# Nanobody variants against an Enterococcus YCII-related domain protein

The starting design is a 124-residue nanobody that sits against its target, a YCII-related domain-containing protein from Enterococcus, mainly through CDR3. All structures and binding effects described here are computed predictions, not experimental findings.

Target: MKEGSTLFVRIDYKNGAGEVTEQVAIASAQYLKQLSEERYLTAGVFGDMTTEEIDGAMVIFEAENLAEAKAISDADPVFQGGFYHYEIKQWHVMVTAIEQ

Starting design: EVQLVESGGGVVQPGGSLRLSCAASGFTVTYFVDYWYRQAAGIERELIAAISIGGRTFYVDSVKGRFTISRDNSENTMYLQMNSLRAEDTGLYYCARRQYTFASAYGGPGDPSWGQGTLVTVSS

Predicted starting complex, target first:
């Protein structure tokens, strides 16, 4: 990733009490992995893993514009059942680490 | 699937030291957390220490300052150094590994993989 890159930050939020199936969760992870082979994408979770507390998920990825970023996000299996929604914003890279 | 084998348990006098090892083999994902649990007779298994892949550690108060968890990534082996041992430290010690993928974000991580346990007896 470079300064000036067109990136989008997606944050996922749970809707109410329902649960996605393990199969849907795996399909979502596979979808994001496939995207990461074609474009810059990084995905992770919030929380303290040493206490087993997961507190949400975030995906940062490259797209041409917000409309494309939304289309990519809408296609994620995790959103098909109404158990999760996302918010997404364009993120303009002003400072980044030295690439390795 | 990851497989875990503990070793290093034994009989030791109060005030003594013991080092437990947990060797991991088999398939492992990029992100995981390793744990030590112990179980005294008649009590539920309790978490005593944890170490993340990045080296961040956690200890319960009863062992803090006496026990040190560590990991050698090149040997895929985790350790528990136990110093100033007390009679109440007697029990069966289990290592565990919980593996995380991005799927864990939505369904939680799966169950940990567990070792078979190694017995630590602190007695005169």
């Amino acid at each position: 990733m470079k300064e000036g890159s067109t990136l989008f930050v997606r944050i996922d939020y749970k809707n109410g009490a329902g649960e996605v199936t393990e199969q849907v969760a795996i399909a979502s992870a596979q979808y994001l992995k496939q995207l990461s082979e074609e474009r810059y994408l990084t995905a992770g979770v919030f929380g303290d893993m040493t206490t087993e507390e997961i507190d949400g998920a975030m995906v940062i990825f490259e797209a041409e514009n917000l409309a494309e970023a939304k289309a990519i996000s809408d296609a994620d299996p995790v959103f098909q059942g109404g158990f999760y929604h996302y918010e997404i914003k364009q993120w303009h890279v002003m400072v980044t680490a030295i690439e390795q | 699937e990851v497989q875990l084998v503990e070793s290093g348990g034994g009989v030791v006098q109060p005030g003594g030291s013991l080092r437990l090892s947990c060797a991991a083999s088999g398939f492992t994902v990029t992100y995981f957390v390793d744990y030590w649990y112990r179980q005294a007779a008649g009590i539920e298994r309790e978490l005593i220490a944890a170490i993340s892949i990045g080296g961040r550690t956690f200890y319960v108060d009863s062992v803090k300052g006496r026990f040190t968890i560590s990991r050698d990534n090149s040997e895929n082996t985790m350790y528990l150094q136990m110093n100033s041992l007390r009679a109440e430290d007697t029990g069966l010690y289990y290592c565990a590994r919980r593996q995380y993928t991005f799927a864990s974000a939505y369904g939680g991580p799966g169950d940990p993989s567990w070792g078979q346990g190694t017995l630590v007896t602190v007695s005169s």

Numbering is sequential along each chain and follows no antibody scheme. In the binder's CDR3, Phe102 lies between a target helix and neighboring strands, Ala103 rests on that helix, and Tyr106 hydrogen-bonds to target Arg10 and Asp12. Binder Tyr31, Val33 and Tyr100 gather around Met49 in a target loop, while binder Arg56 and Arg98 form salt bridges with target Asp48 and Glu52, respectively. This design is the first lead.

## 1. Tyr100→Arg

Under Tyr100→Arg, predicted affinity for the target goes down. The CDR3 tyrosine lies against target Met49 and Ile54, whereas the arginine variant cannot be placed reliably. A charged, flexible side chain is probably a poor match for these nonpolar residues. Tyr100 stays.

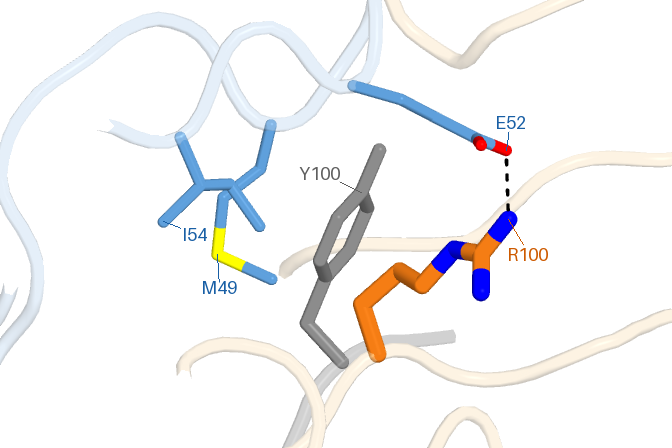
Tyr100→Arg, with the old side chain in gray, the new one in orange, and target Met49, Glu52 and Ile54 in blue. In every panel, a dashed line is a polar contact in that particular model; the text goes by what most predictions agree on, which may be fewer bonds.

## 2. Tyr31→Thr

Binding-wise, the Tyr31→Thr variant is predicted to be impaired. The CDR1 tyrosine covers part of target Met49. No dependable pose emerges with threonine, which may be too short to reach the methionine, and the replacement is dropped.

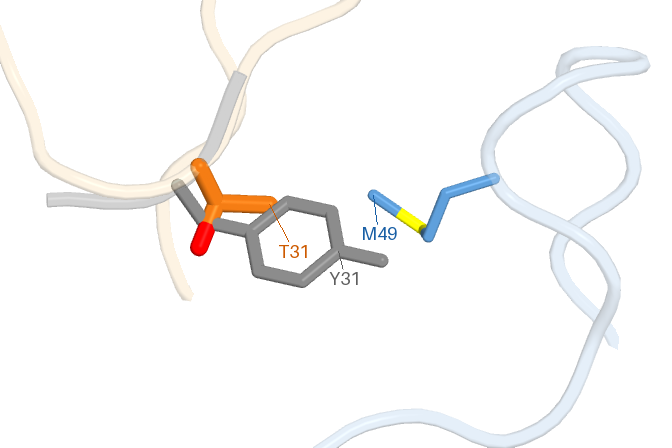
Tyr31→Thr beside target Met49.

## 3. Tyr106→Trp

The Tyr106→Trp variant is set against the current lead, and its modelled binding is inferior. Tyr106 combines hydrogen bonds to target Arg10 and Asp12 with packing against Asp12, Ala25, Val78 and Tyr84. The variant's placement is uncertain, but tryptophan is bulkier and lacks the hydroxyl, so it plausibly cannot fill both roles. Tyrosine is kept.

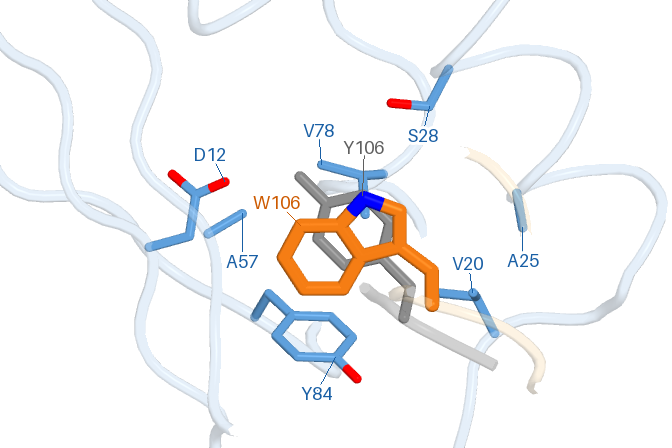
Tyr106→Trp among target residues including Asp12, Ala25, Val78 and Tyr84.

## 4. Phe102→Ser

Phe102→Ser is expected to leave the nanobody a weaker binder. The phenyl ring occupies a nonpolar pocket lined by target Ala29, Leu32, Ala43, Gly44 and Ala57. Small, polar serine would presumably leave this pocket empty, although there is no trustworthy pose to confirm it. The lead is unchanged.

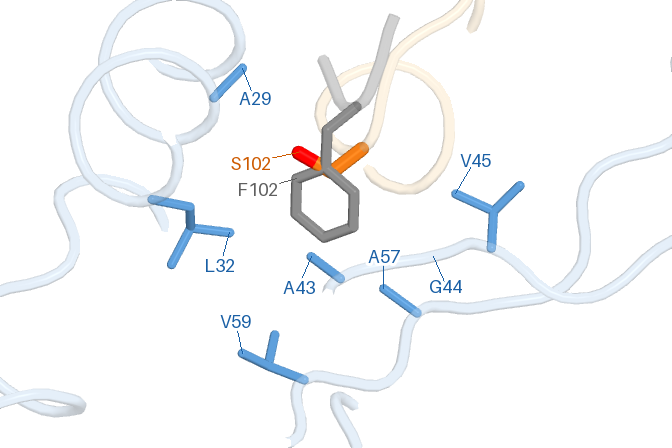
Phe102→Ser with target residues including Ala29, Leu32, Ala43, Gly44 and Ala57.

## 5. Ala103→Val

Relative to the current lead, Ala103→Val is predicted to bind worse. The alanine methyl meets Ala25 and Ile26 on the target helix, and the valine variant has no well-defined position on the target. A branched side chain may be too large for so close an approach. Ala103 remains.

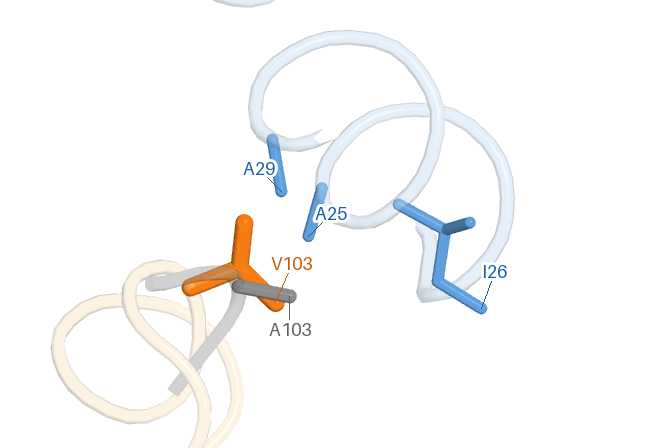
Ala103→Val, with the variant laid onto the earlier design's pose, near target Ala25, Ile26 and Ala29.

## 6. Gly107→Thr

With Gly107→Thr, the modelled complex seems more tightly bound. The CDR3 glycine has no consistent target partner, while threonine grazes target Val20, Thr21, Glu22 and Ala25. Binder Tyr106 loses its packing against target Asp12. Threonine may help by covering a little more surface or by stiffening the loop. This variant becomes the current lead.

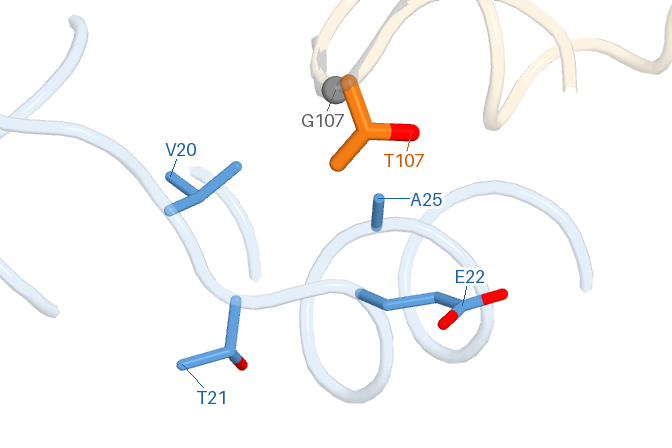
Gly107→Thr next to target Val20, Thr21, Glu22 and Ala25.

## 7. Arg98→Lys

Under Arg98→Lys, computed affinity holds about steady. Arginine, near the start of CDR3, forms a salt bridge with target Glu52. Lysine keeps the positive charge but makes no lasting contact, and the contacts do not explain why losing the bridge costs so little. The current lead retains arginine.

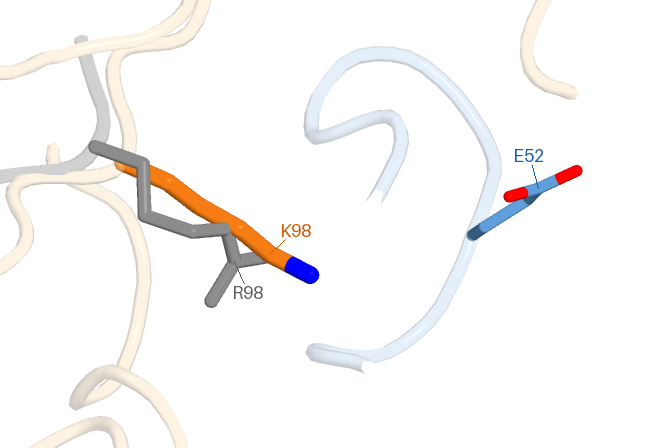
Arg98→Lys near target Glu52.

## 8. Ser104→Glu

The Ser104→Glu variant shows improved predicted binding. Both side chains only brush target Ile54, and the differences appear elsewhere in CDR3: binder Phe102 gains contact with target Val45, and binder Pro109 with target Glu52 and Ile54. This suggests that glutamate acts indirectly, by changing how the loop sits. It is carried forward with Thr107.

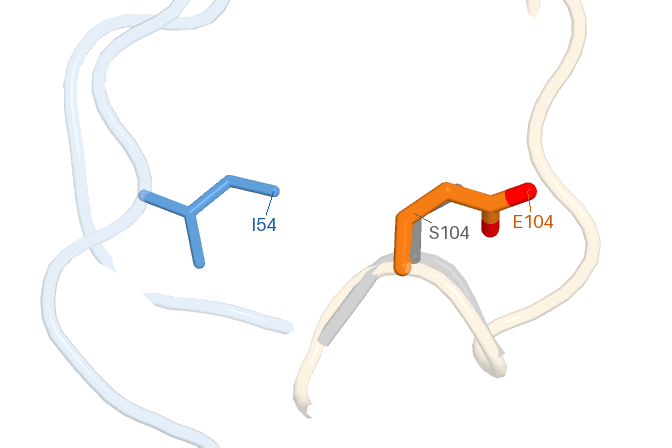
Ser104→Glu beside target Ile54.

## 9. Tyr100→Trp

When Tyr100→Trp is set against the current lead, its predicted binding proves inferior. Tyrosine here contacts target Met49. Tryptophan also reaches Glu52 and Ile54, and binder Tyr35 gains a hydrogen bond to Glu52. However, binder Ala50, Phe102 and Pro109 lose contact with target Thr50, Val45 and Ile54, respectively. The larger ring may gain its contacts by unseating other parts of the binder. It is not kept.

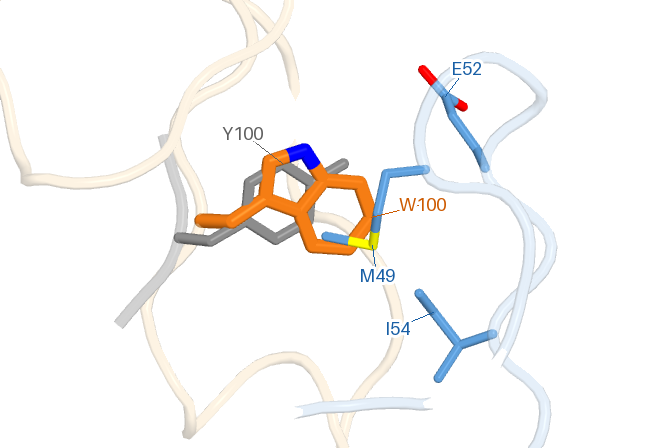
Tyr100→Trp with target Met49, Glu52 and Ile54.

## 10. Phe102→Gly

Phe102→Gly leaves the nanobody a far weaker binder in the prediction. In the current lead, the ring touches target Leu32, Ala43, Gly44, Val45 and Ala57, and without it no convincing bound arrangement is found. As with serine, the likely cause is an unfilled pocket, perhaps compounded by a looser backbone. Phe102 stays.

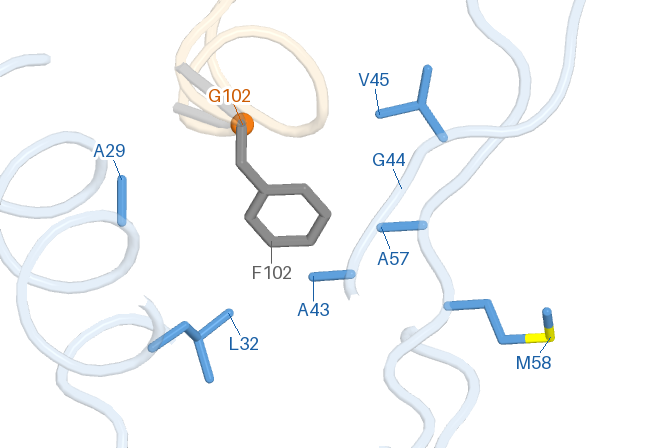
Phe102→Gly among target residues including Leu32, Ala43, Gly44, Val45 and Ala57.

## 11. Ala103→Gly

Relative to the current lead, Ala103→Gly is expected to bind much worse. Firm contact with target Ala25 and Ile26 gives way to glancing contact with Ala25 and Ala29. Binder Tyr106 picks up packing against target Asp12 and Val20, but binder Tyr35, Ala50 and Phe102 lose theirs against target Glu52, Thr50 and Val45, respectively. Together with the valine result, this suggests a space sized for a methyl group. Alanine is retained.

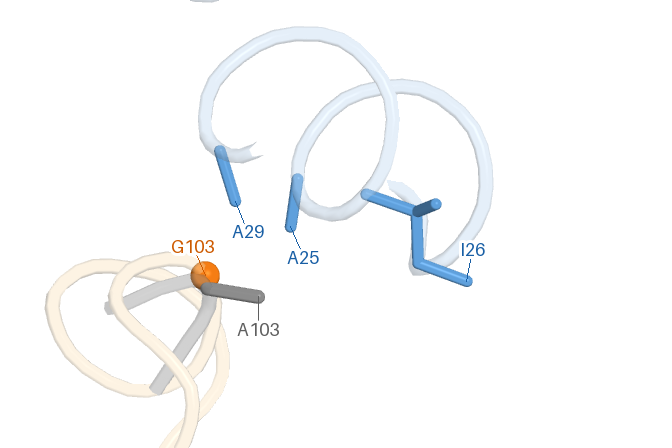
Ala103→Gly facing target Ala25, Ile26 and Ala29.

## 12. Arg98→Lys

With Arg98→Lys, now in a lead carrying Glu104, the computed complex seems more tightly bound. This time lysine preserves both the salt bridge and the packing with target Glu52. Binder Tyr35 switches from packing against Glu52 to hydrogen-bonding with it, binder Arg56 gains target Thr50, and binder Phe102 reaches target Val59.

Only Ser104→Glu separates this background from that of variant 7, so it may seat the loop where the shorter lysine can reach its partner. Lys98 joins the lead.

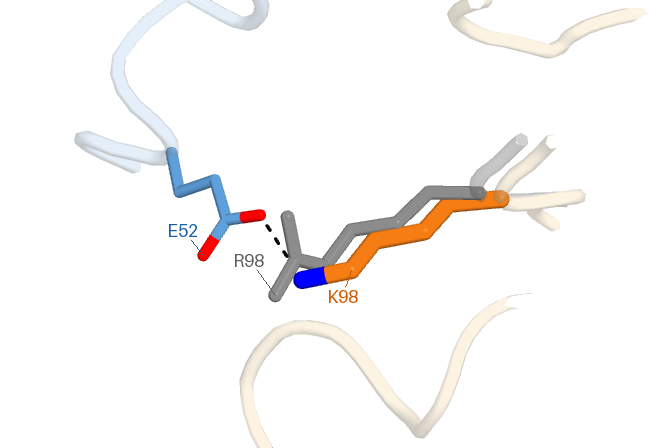
Arg98→Lys alongside target Glu52.

## 13. Phe58→His

Under Phe58→His, modelled affinity goes up. The CDR2 phenylalanine touches target Thr51, and histidine touches Thr50 as well. A smaller, more polar ring plausibly suits these hydroxyl-bearing loop residues, although no hydrogen bond to them is seen. His58 is carried forward.

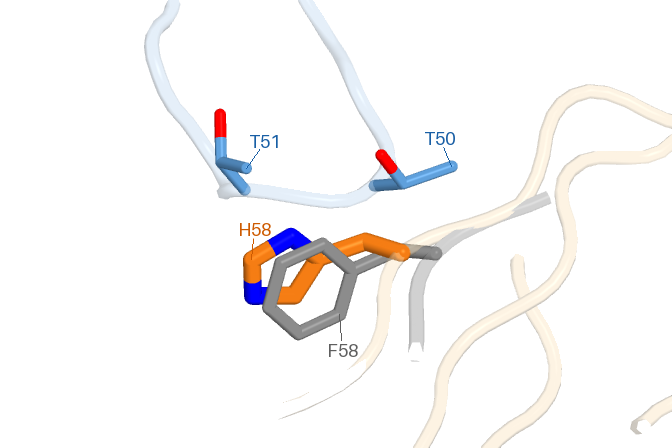
Phe58→His next to target Thr50 and Thr51.

## 14. Arg56→Asn

Binding-wise, the Arg56→Asn variant is predicted to be improved. The CDR2 arginine lies against target Asp48 and Thr50 and forms a salt bridge with Asp48, whereas asparagine only skims Thr50. The contacts do not explain the gain. Possibly the bridge fails to repay the cost of ordering and desolvating a long, charged side chain. This variant becomes the current lead.

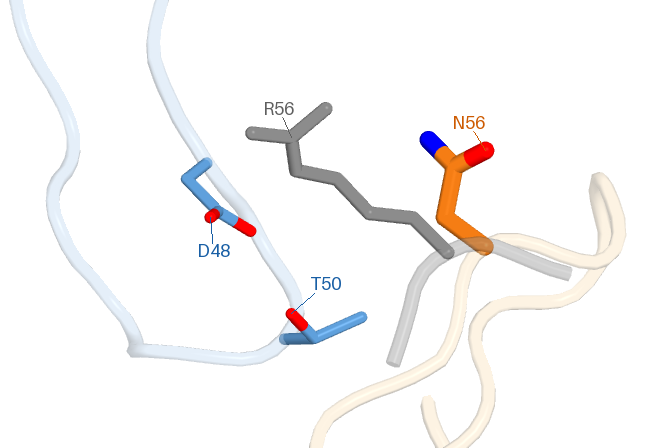
Arg56→Asn near target Asp48 and Thr50.

## 15. Pro109→Met

The Pro109→Met variant is compared with the current lead, and its computed binding is far inferior. The CDR3 proline rests on target Glu52 and Ile54, while methionine instead meets Glu22 and Ala25 on the helix.

Binder Val33 gains target Thr50, and binder Tyr100 gains packing and a hydrogen bond with Glu52. Meanwhile, Glu52 loses its hydrogen bond from binder Tyr35 and its packing with Lys98, and binder Phe102 loses target Val59. Proline's rigid ring probably maintains a loop shape that supports those interactions, and it is kept.

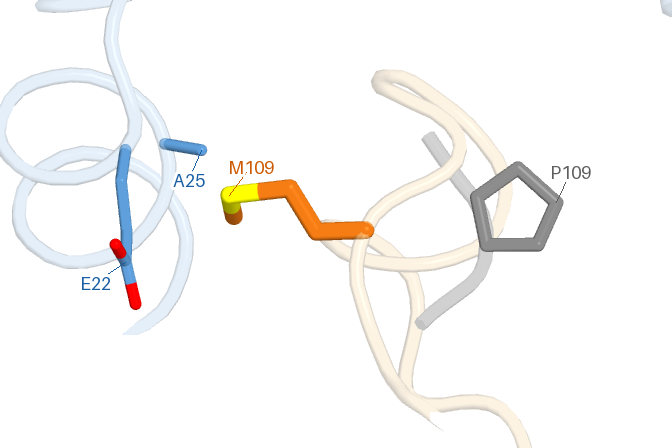
Pro109→Met, with the old binder laid onto the new pose, beside target Glu22 and Ala25.

## 16. Tyr100→Ile

Tyr100→Ile is predicted to leave the nanobody a much weaker binder. Isoleucine still contacts target Met49, and the only loss seen is between binder Phe102 and target Val59, which hardly accounts for so large a drop. Given the arginine and tryptophan results, the site seems to prefer tyrosine's particular size and flat shape. The lead is unchanged.

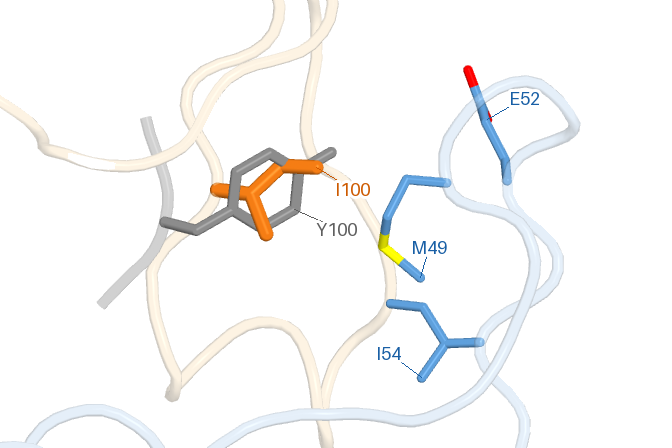
Tyr100→Ile with target Met49, Glu52 and Ile54.

## 17. Pro109→Tyr

Relative to the current lead, Pro109→Tyr is expected to bind far worse. Tyrosine gives up proline's contacts with target Glu52 and Ile54 to lie along Thr21, Glu22 and Ala25, hydrogen-bonding to the Glu22 backbone.

Target Glu52 again trades a hydrogen bond from binder Tyr35 for one from Tyr100 and loses its packing with Lys98. Binder Ala103 shifts from target Ile26 to Ala29, and binder Ala105 gains target Val45. As with methionine, the new contacts apparently cannot offset a rearranged CDR3. Pro109 stays.

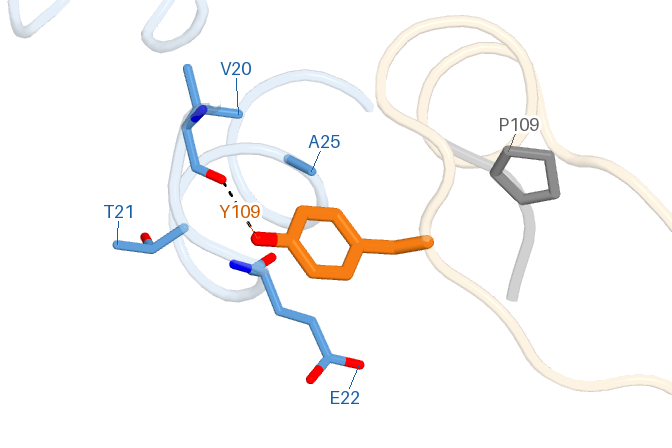
Pro109→Tyr, with the old binder laid onto the new pose, near target Val20, Thr21, Glu22 and Ala25.

## The best design and what the target wants

The best design is variant 14, which carries Arg56→Asn + Phe58→His + Arg98→Lys + Ser104→Glu + Gly107→Thr. Its predicted binding is far better than that of the start, and its interface is modelled with confidence.

Final design: EVQLVESGGGVVQPGGSLRLSCAASGFTVTYFVDYWYRQAAGIERELIAAISIGGNTHYVDSVKGRFTISRDNSENTMYLQMNSLRAEDTGLYYCARKQYTFAEAYTGPGDPSWGQGTLVTVSS

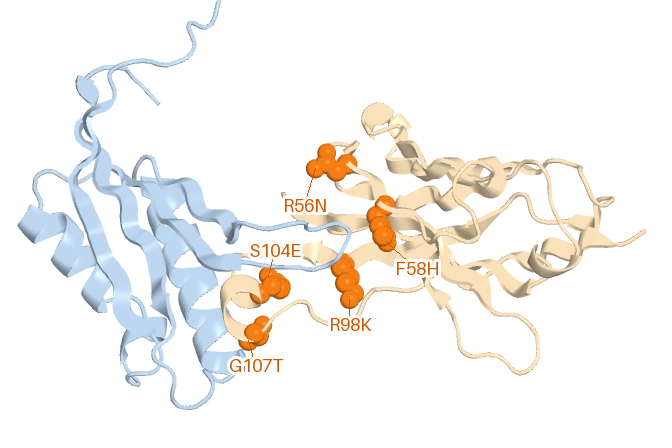
The whole final complex, with the target in pale blue, the binder in pale orange and the side chains that differ from the start as orange spheres.

The predictions favor a closely fitted CDR3. Binder position 102 calls for a large nonpolar side chain, here phenylalanine, in the pocket around target Leu32, Val45 and Val59. Position 103 calls for alanine against the helix, and 106 for a tyrosine that both packs and hydrogen-bonds to target Arg10 and Asp12.

Along the target loop, they favor binder tyrosines at 31 and 100 around target Met49, and proline at 109 against target Glu52 and Ile54. Glu52 also takes a hydrogen bond from binder Tyr35 and a salt bridge from position 98, where lysine is preferred once Glu104 is present.

The remaining predicted gains come from polar residues at the binder's other contact positions: Asn56, His58, Glu104 and Thr107. The predictions argue against stripping the ring from 102 or 31, resizing 103, putting tryptophan at 100 or 106, putting arginine or isoleucine at 100, and exchanging Pro109 for a large side chain, even when the replacement makes new contacts of its own.